Binder edits against variola virus glutaredoxin-2

The target is glutaredoxin-2 from variola virus. Its binding site combines a largely hydrophobic sheet surface with neighboring helices, loops and an exposed strand edge.

Target sequence: MKNVLIIFGKPYCSICENVSEAVEELKSEYDILHVDILSFFLKDGDSSMLGDVKRGTLIGNFAAHLSNYIVSIFKYNPQTKQMAFVDINKSLDFTKTDKSLVNLEILKSEIEKANYGVWPPVTE

The binder is a 64-residue miniprotein with two helices and a short final strand.

Starting sequence: SEFTLLEQLDIFEQGMNAFIEVFGDETGLSEEEKELLKEMYREIIAINKEKVRRGEKPDFMKFN

Backbone model:
Amino acid sequence: MKNVLIIFGKPYCSICENVSEAVEELKSEYDILHVDILSFFLKDGDSSMLGDVKRGTLIGNFAAHLSNYIVSIFKYNPQTKQMAFVDINKSLDFTKTDKSLVNLEILKSEIEKANYGVWPPVTE
Amino acid sequence: SEFTLLEQLDIFEQGMNAFIEVFGDETGLSEEEKELLKEMYREIIAINKEKVRRGEKPDFMKFN
């Protein structure tokens, strides 16, 4: 059973798209789960589903804080149910706007190095 | 993918819990606020599990 990569991203985000495309090249080694955090709020953020203005305000405030985070990756082991945060910042070259924004070899290394259950993740 | 939609929803819930821990601390959420967020996402996951049991597509996951 493959380990899972969970990609938390935003709509209309070119960096998120490039990271997601780079991660898809690893699908032979990992199962890939793409999560659109903001569409999640917009689609299931109907206050009637949550039934509570306080809850809606908390989700809105959390989402506003996340506006400064572009994309995040977690590695999940489905056998042990352990989660690892992957620090992808080393794999990104913000001077680029295309596929070369993401260094796949560095990204793959950071994914392999990520330690389960460590917060924040070890960045070696 | 090797996972059913119900299994993917379970994985997503665990990922969201980890996300809230990491980015909740960075945004200054209290432990109570983090637990409330986790509870809210668990409720949303339960709604979407029921949709999947009815043969419907979950609302927020992109699956290939």

All structures and binding effects described here are computed, and only experiments could confirm them. Each round edits the best design so far and is compared with it. Edits always refer to the binder, and the target's residues are marked as such.

1. In the binder's second helix, E33 rests against target L58. What does E33F do? Predicted affinity decreases sharply, and the edit is dropped. The complex cannot be modelled reliably, so there are no contacts to explain the loss.

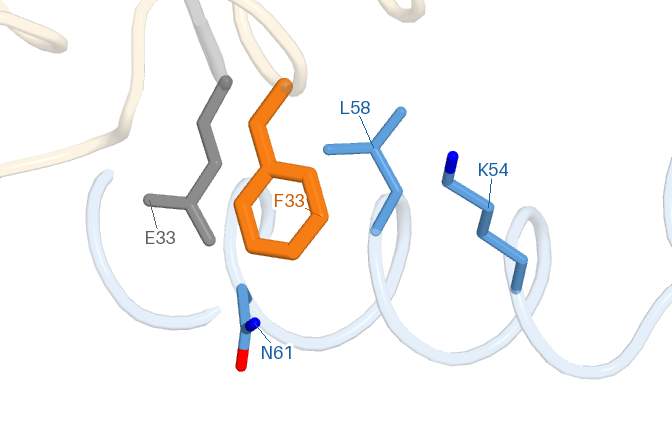
E33F near target K54, L58 and N61, with the old side chain gray, the new one orange and target residues blue. These views use one predicted model apiece and draw its polar contacts as dashes; only those that persist from model to model count as bonds in the text.

2. In the first helix, G15 grazes target I6, F8 and M83, while E26 hydrogen-bonds to target Y69. How does G15V/E26L fare? The pair decreases predicted affinity and is set aside. No dependable binding arrangement emerges, and neither edit can be blamed alone.

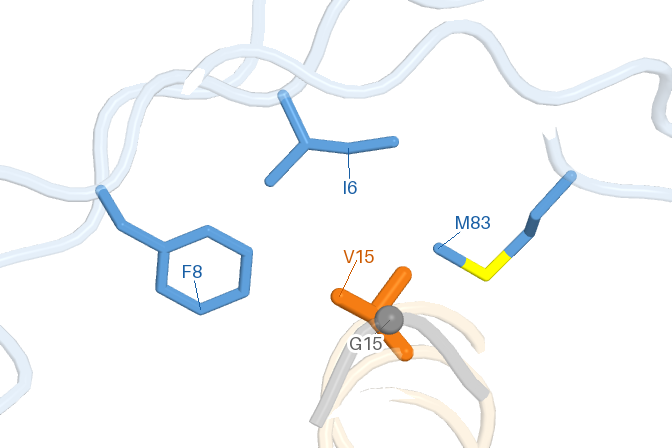
G15V beside target I6, F8 and M83.

3. Binder loop residue F60 lies against target F40. What follows from F60K? Predicted affinity is about the same, and F60 stays. The lysine makes a backbone hydrogen bond to target S39 and touches target K43. These contacts may offset the lost aromatic packing and the closeness of like charges.

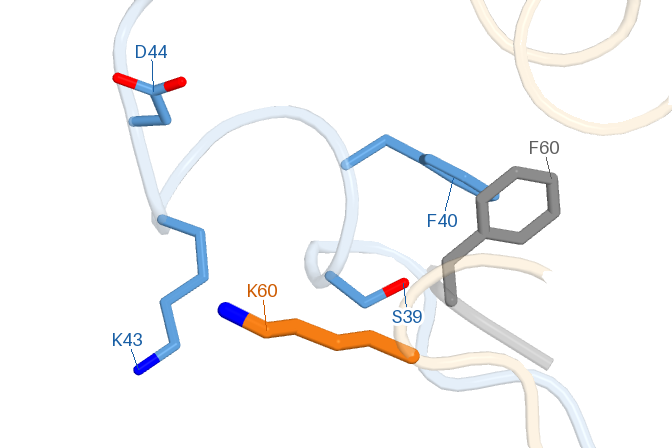
F60K among target S39, F40, K43 and D44.

4. T27 in the first helix touches target H65, and L29 in the following loop touches target F62. What is the effect of T27Q/L29F? Predicted affinity increases, and both edits carry forward. Q27 adds a hydrogen bond to target H65, while F29 spreads across target L58, N61, F62 and H65. The longer polar side chain, the broader ring or both could be responsible.

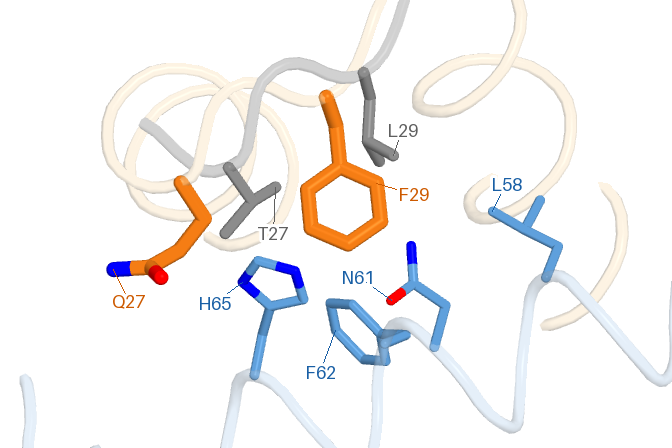
T27Q/L29F with target L58, N61, F62 and H65.

5. Along the binder's helices, F12 contacts target V35 and F40, and A18 meets target F74, M83 and W119. Q27 hydrogen-bonds to target H65, and E33 touches target L58. Does F12I/A18F/Q27Y/E33R change anything? There is little change in predicted affinity, so none is kept. I12 meets target L33 and V35, F18 additionally reaches target A84 and F85, Y27 hydrogen-bonds to target N68 and the H65 backbone, and R33 still touches target L58. Binder F19 and V22 lose some packing, so gains and losses may cancel.

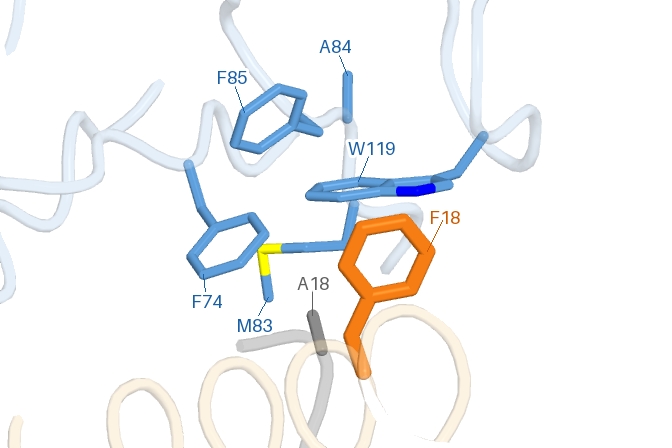
A18F beside target F74, M83, A84, F85 and W119.

6. On the binder's strand, F63 sits against target V4, D31 and L33. What happens with F63M? A large increase in predicted affinity follows, and the edit is kept. M63 touches target D31 and L33, while binder F12 gains contact with target F8 and binder M16 with target F40. Flexible methionine may fit this strand edge better than a rigid ring, letting the first helix settle.

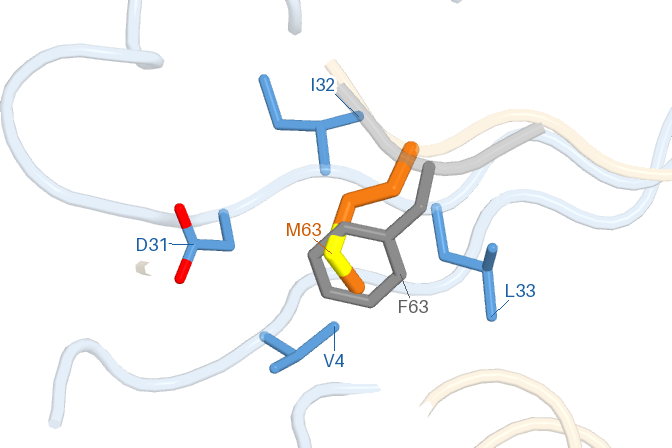
F63M against target V4, D31, I32 and L33.

7. M40 in the second helix contacts target R55 and I59. Binder F60 touches target S39 and F40 and pairs its backbone with target D36. How does M40I/F60Y compare? Predicted affinity holds roughly steady, and the pair is not adopted. Both replacements preserve those contacts, consistent with their similar chemistry.

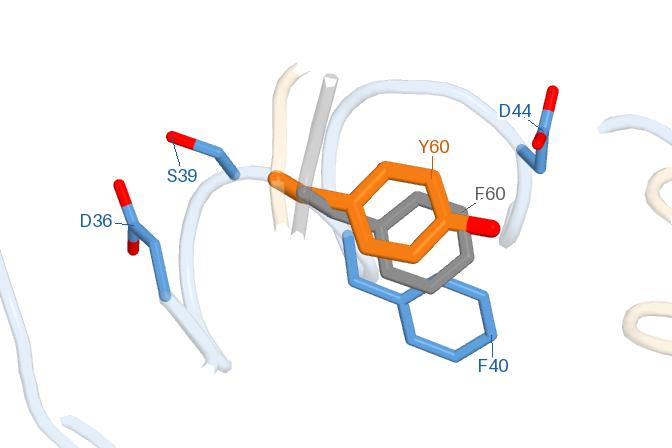
F60Y with target D36, S39, F40 and D44.

8. I11 in the first helix nestles against target V4, I6 and Y76. Binder Q27 and F29 cover the target helix around H65, and loop residue D59 skims target S39. What comes of I11K/Q27H/F29Y/D59A? Predicted affinity decreases greatly, and the set is discarded. The binder shifts: K11 touches target M1 instead, and binder F3 loses its packing, although H27 and Y29 still engage target H65. Putting a charge on a hydrophobic patch is a plausible cause, but it is not tested alone.

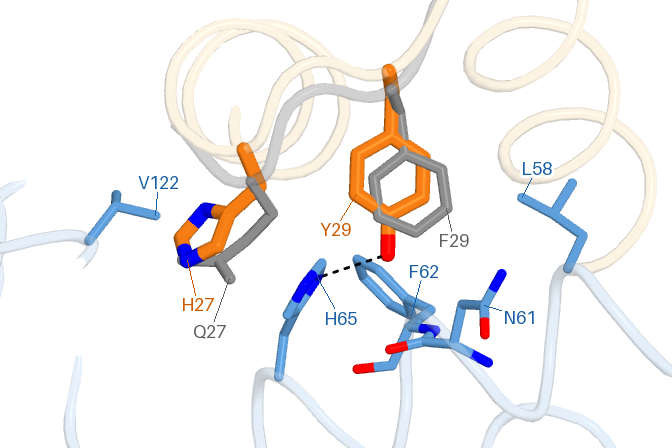
Q27H/F29Y near target L58, N61, F62, H65 and V122, with the old binder overlaid on the new pose.

9. F23 in the first helix contacts target F62, H65, L66 and Y69, and L37 in the second meets target L58 and F62. D59 brushes target S39, while M63 lies on target D31 and L33. Where does F23W/L37M/D59Q/M63H lead? It brings a steep decrease in predicted affinity and is rejected. In a shifted pose, W23 and M37 retain their partners and Q59 hydrogen-bonds to target D44, but H63 keeps only target L33. Polar histidine may be a poor substitute for methionine, though the bulkier tryptophan could also contribute.

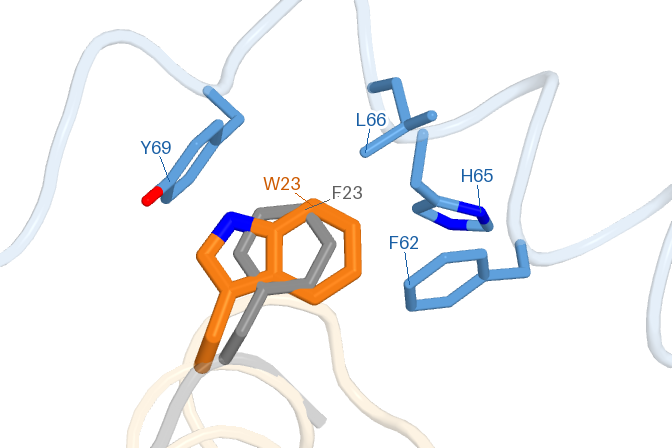
F23W among target F62, H65, L66 and Y69.

10. The binder's terminal S1 lightly touches target M1 and D31, and Q8 in the first helix grazes target L33. E43 in the second forms a salt bridge with target R55, and F60 rests on target S39 and F40. What does S1K/Q8Y/E43W/F60Y do? Predicted affinity decreases, so the edits are dropped. Y8 packs against target L33, W43 meets target L50, and Y60 hydrogen-bonds to target D44. Losing the salt bridge and placing K1 near the positive target K2 may outweigh these additions.

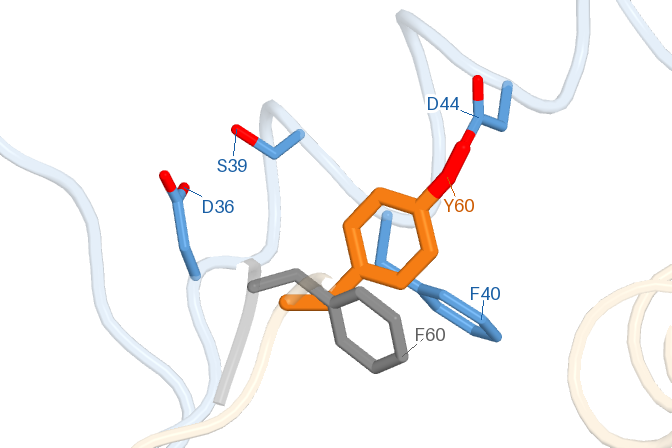
F60Y near target D36, S39, F40 and D44.

11. L36 in the second helix leans on target L58, and F60 on target S39 and F40. How does the design respond to L36D/F60H? Its predicted affinity decreases, and neither edit stays. H60 adds hydrogen bonds to target D44 and the S39 backbone, but D36 hardly reaches target L58. A short, charged side chain probably suits that leucine poorly, although lost packing around target F40 may matter too.

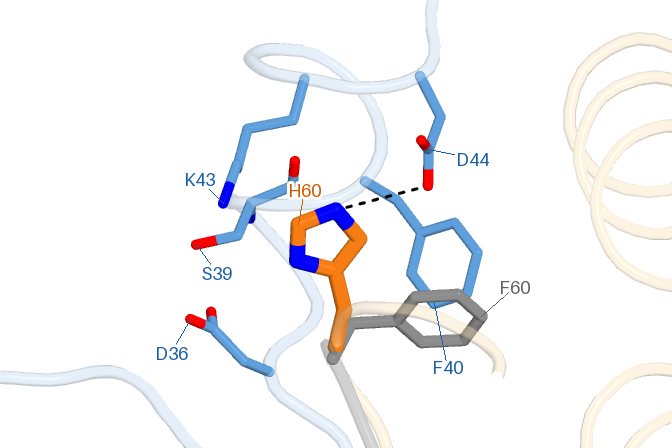
F60H with target D36, S39, F40, K43 and D44.

12. In the first helix, Q14 touches target Y76 and E21 has no consistent partner. In the second, M40 meets target R55 and I59, and Y41 meets target F40 and F41. What results from Q14A/E21D/M40I/Y41A? Predicted affinity increases slightly, and all four carry forward. D21 contacts target W119 and I40 adds target M49, while both alanines make less contact than their predecessors. The new packing may account for the small gain, but no edit is isolated.

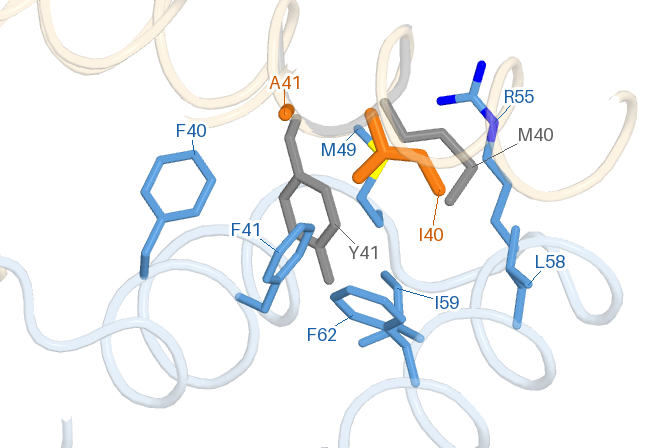
M40I/Y41A beside target F40, F41, M49, R55, L58, I59 and F62.

13. Binder A14 now only brushes target Y76 and M83. Does A14K make a difference? Predicted affinity hardly moves, and alanine remains. Lysine restores packing against target Y76, which suggests that this contact adds little from this position.

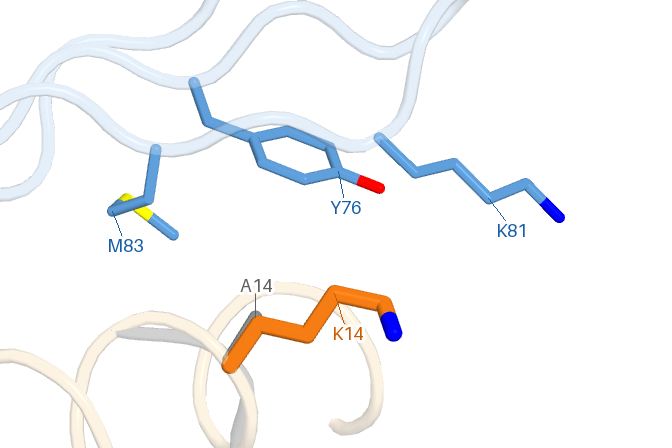
A14K near target Y76, K81 and M83.

14. Binder G15 makes only glancing contact with target I6, F8 and M83. What about G15Y? The edit leaves predicted affinity about level and is not retained. The ring reaches target I6, V35, I37 and F74, so there appears to be room for a large side chain. Binder I11 and M16 lose some contact, perhaps cancelling the benefit.

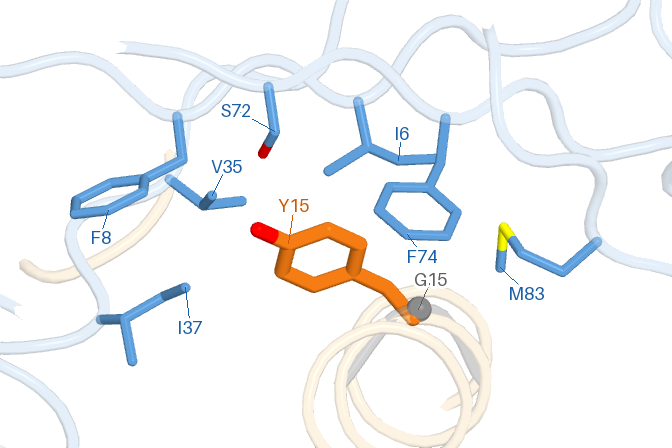
G15Y among target I6, F8, V35, I37, S72, F74 and M83.

15. At the end of the binder's strand, N64 hydrogen-bonds to target E24 and H34 and pairs its backbone with target I32. How does N64R fare? Predicted affinity is essentially unchanged, so N64 stays. Arginine loses the side-chain hydrogen bonds but lies against the same residues and keeps the backbone pairing, which may be the more important feature.

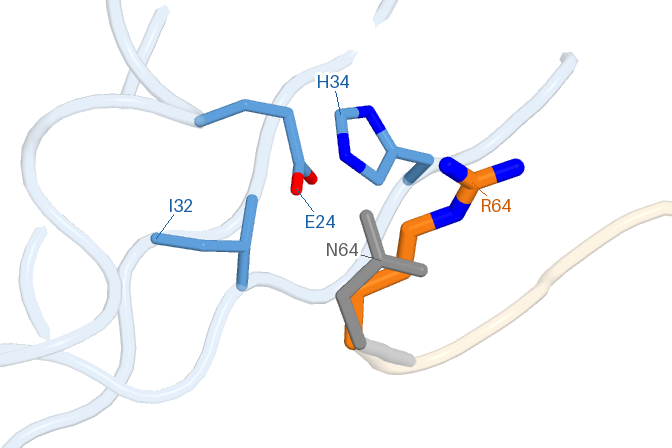
N64R beside target E24, I32 and H34.

16. Binder F12 touches target V35 and F40, and F60 touches target S39 and F40. On the strand, M61 meets target L33, and M63 meets target V4, D31 and L33. What is the effect of F12L/F60Y/M61K/F63 in place of the current residues, the last being the reversal M63F? Predicted affinity decreases, and the set is left behind. L12 and Y60 still reach target F40, but K61 scarcely touches target L33, and F63 moves to target G9, K10, H34, V35 and D36. Disturbed strand packing is a likely contributor, in keeping with round 6.

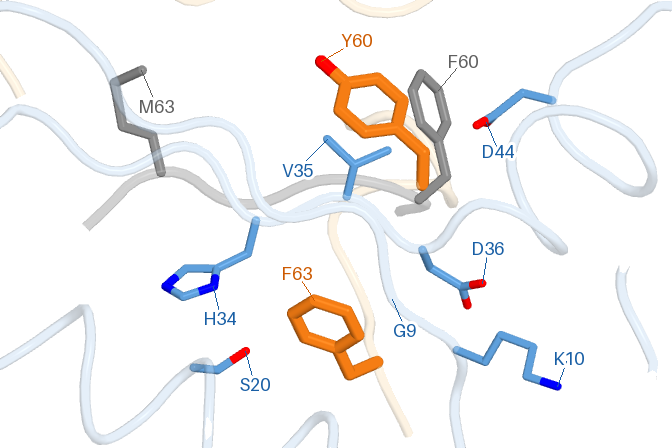
F60Y/M63F near target G9, K10, S20, H34, V35, D36 and D44, with the old binder overlaid on the new pose.

17. Binder F29 spans target L58, N61, F62 and H65. What happens when F29L restores the original leucine? Predicted affinity stays about the same, and F29 is retained. Leucine only grazes target L58 and F62, but binder I20 gains target F62, and binder F23 shifts toward target S72 and F74. This repacking may compensate, or T27Q may have supplied much of the gain in round 4.

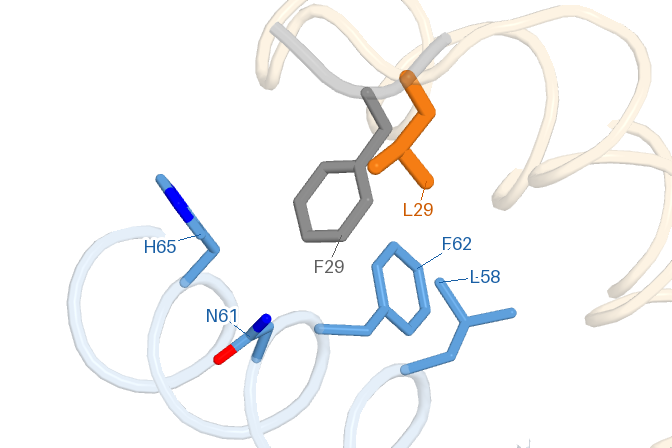
F29L with target L58, N61, F62 and H65.

The best design overall comes from round 12. It carries Q14A/E21D/T27Q/L29F/M40I/Y41A/F63M, has a confidently modelled interface and far exceeds the start in predicted affinity.

Final sequence: SEFTLLEQLDIFEAGMNAFIDVFGDEQGFSEEEKELLKEIAREIIAINKEKVRRGEKPDFMKMN

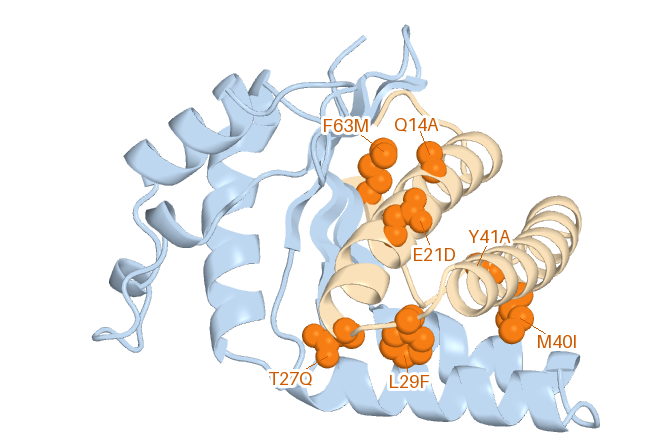
The final complex, with the target pale blue, the binder pale orange and side chains that differ from the start shown as orange spheres.

The predictions favor a binder with a broad hydrophobic face. Binder F3 and I11 cover the region around target V4, while binder F12, M16 and I44 gather around target F40. Binder F19, V22 and F23 fill the aromatic surface that includes target F62, Y69 and F74. On the second helix, nonpolar L36, L37 and I40 meet the patch around target L58 and I59, and acidic E32, E39 and E43 complement target K54 and R55.

The clearest predicted preference is for methionine over phenylalanine at binder position 63, within a segment whose backbone pairs with target I32, H34 and D36. A hydrogen-bonding residue at binder position 27 together with a hydrophobic one at 29 is also favored, while positions 14, 60 and 64 tolerate some variety. The predictions argue against phenylalanine at binder position 33. Less certainly, because those edits come in groups, they also discourage charges at 11, 36 and 61 and loss of the salt bridge at 43.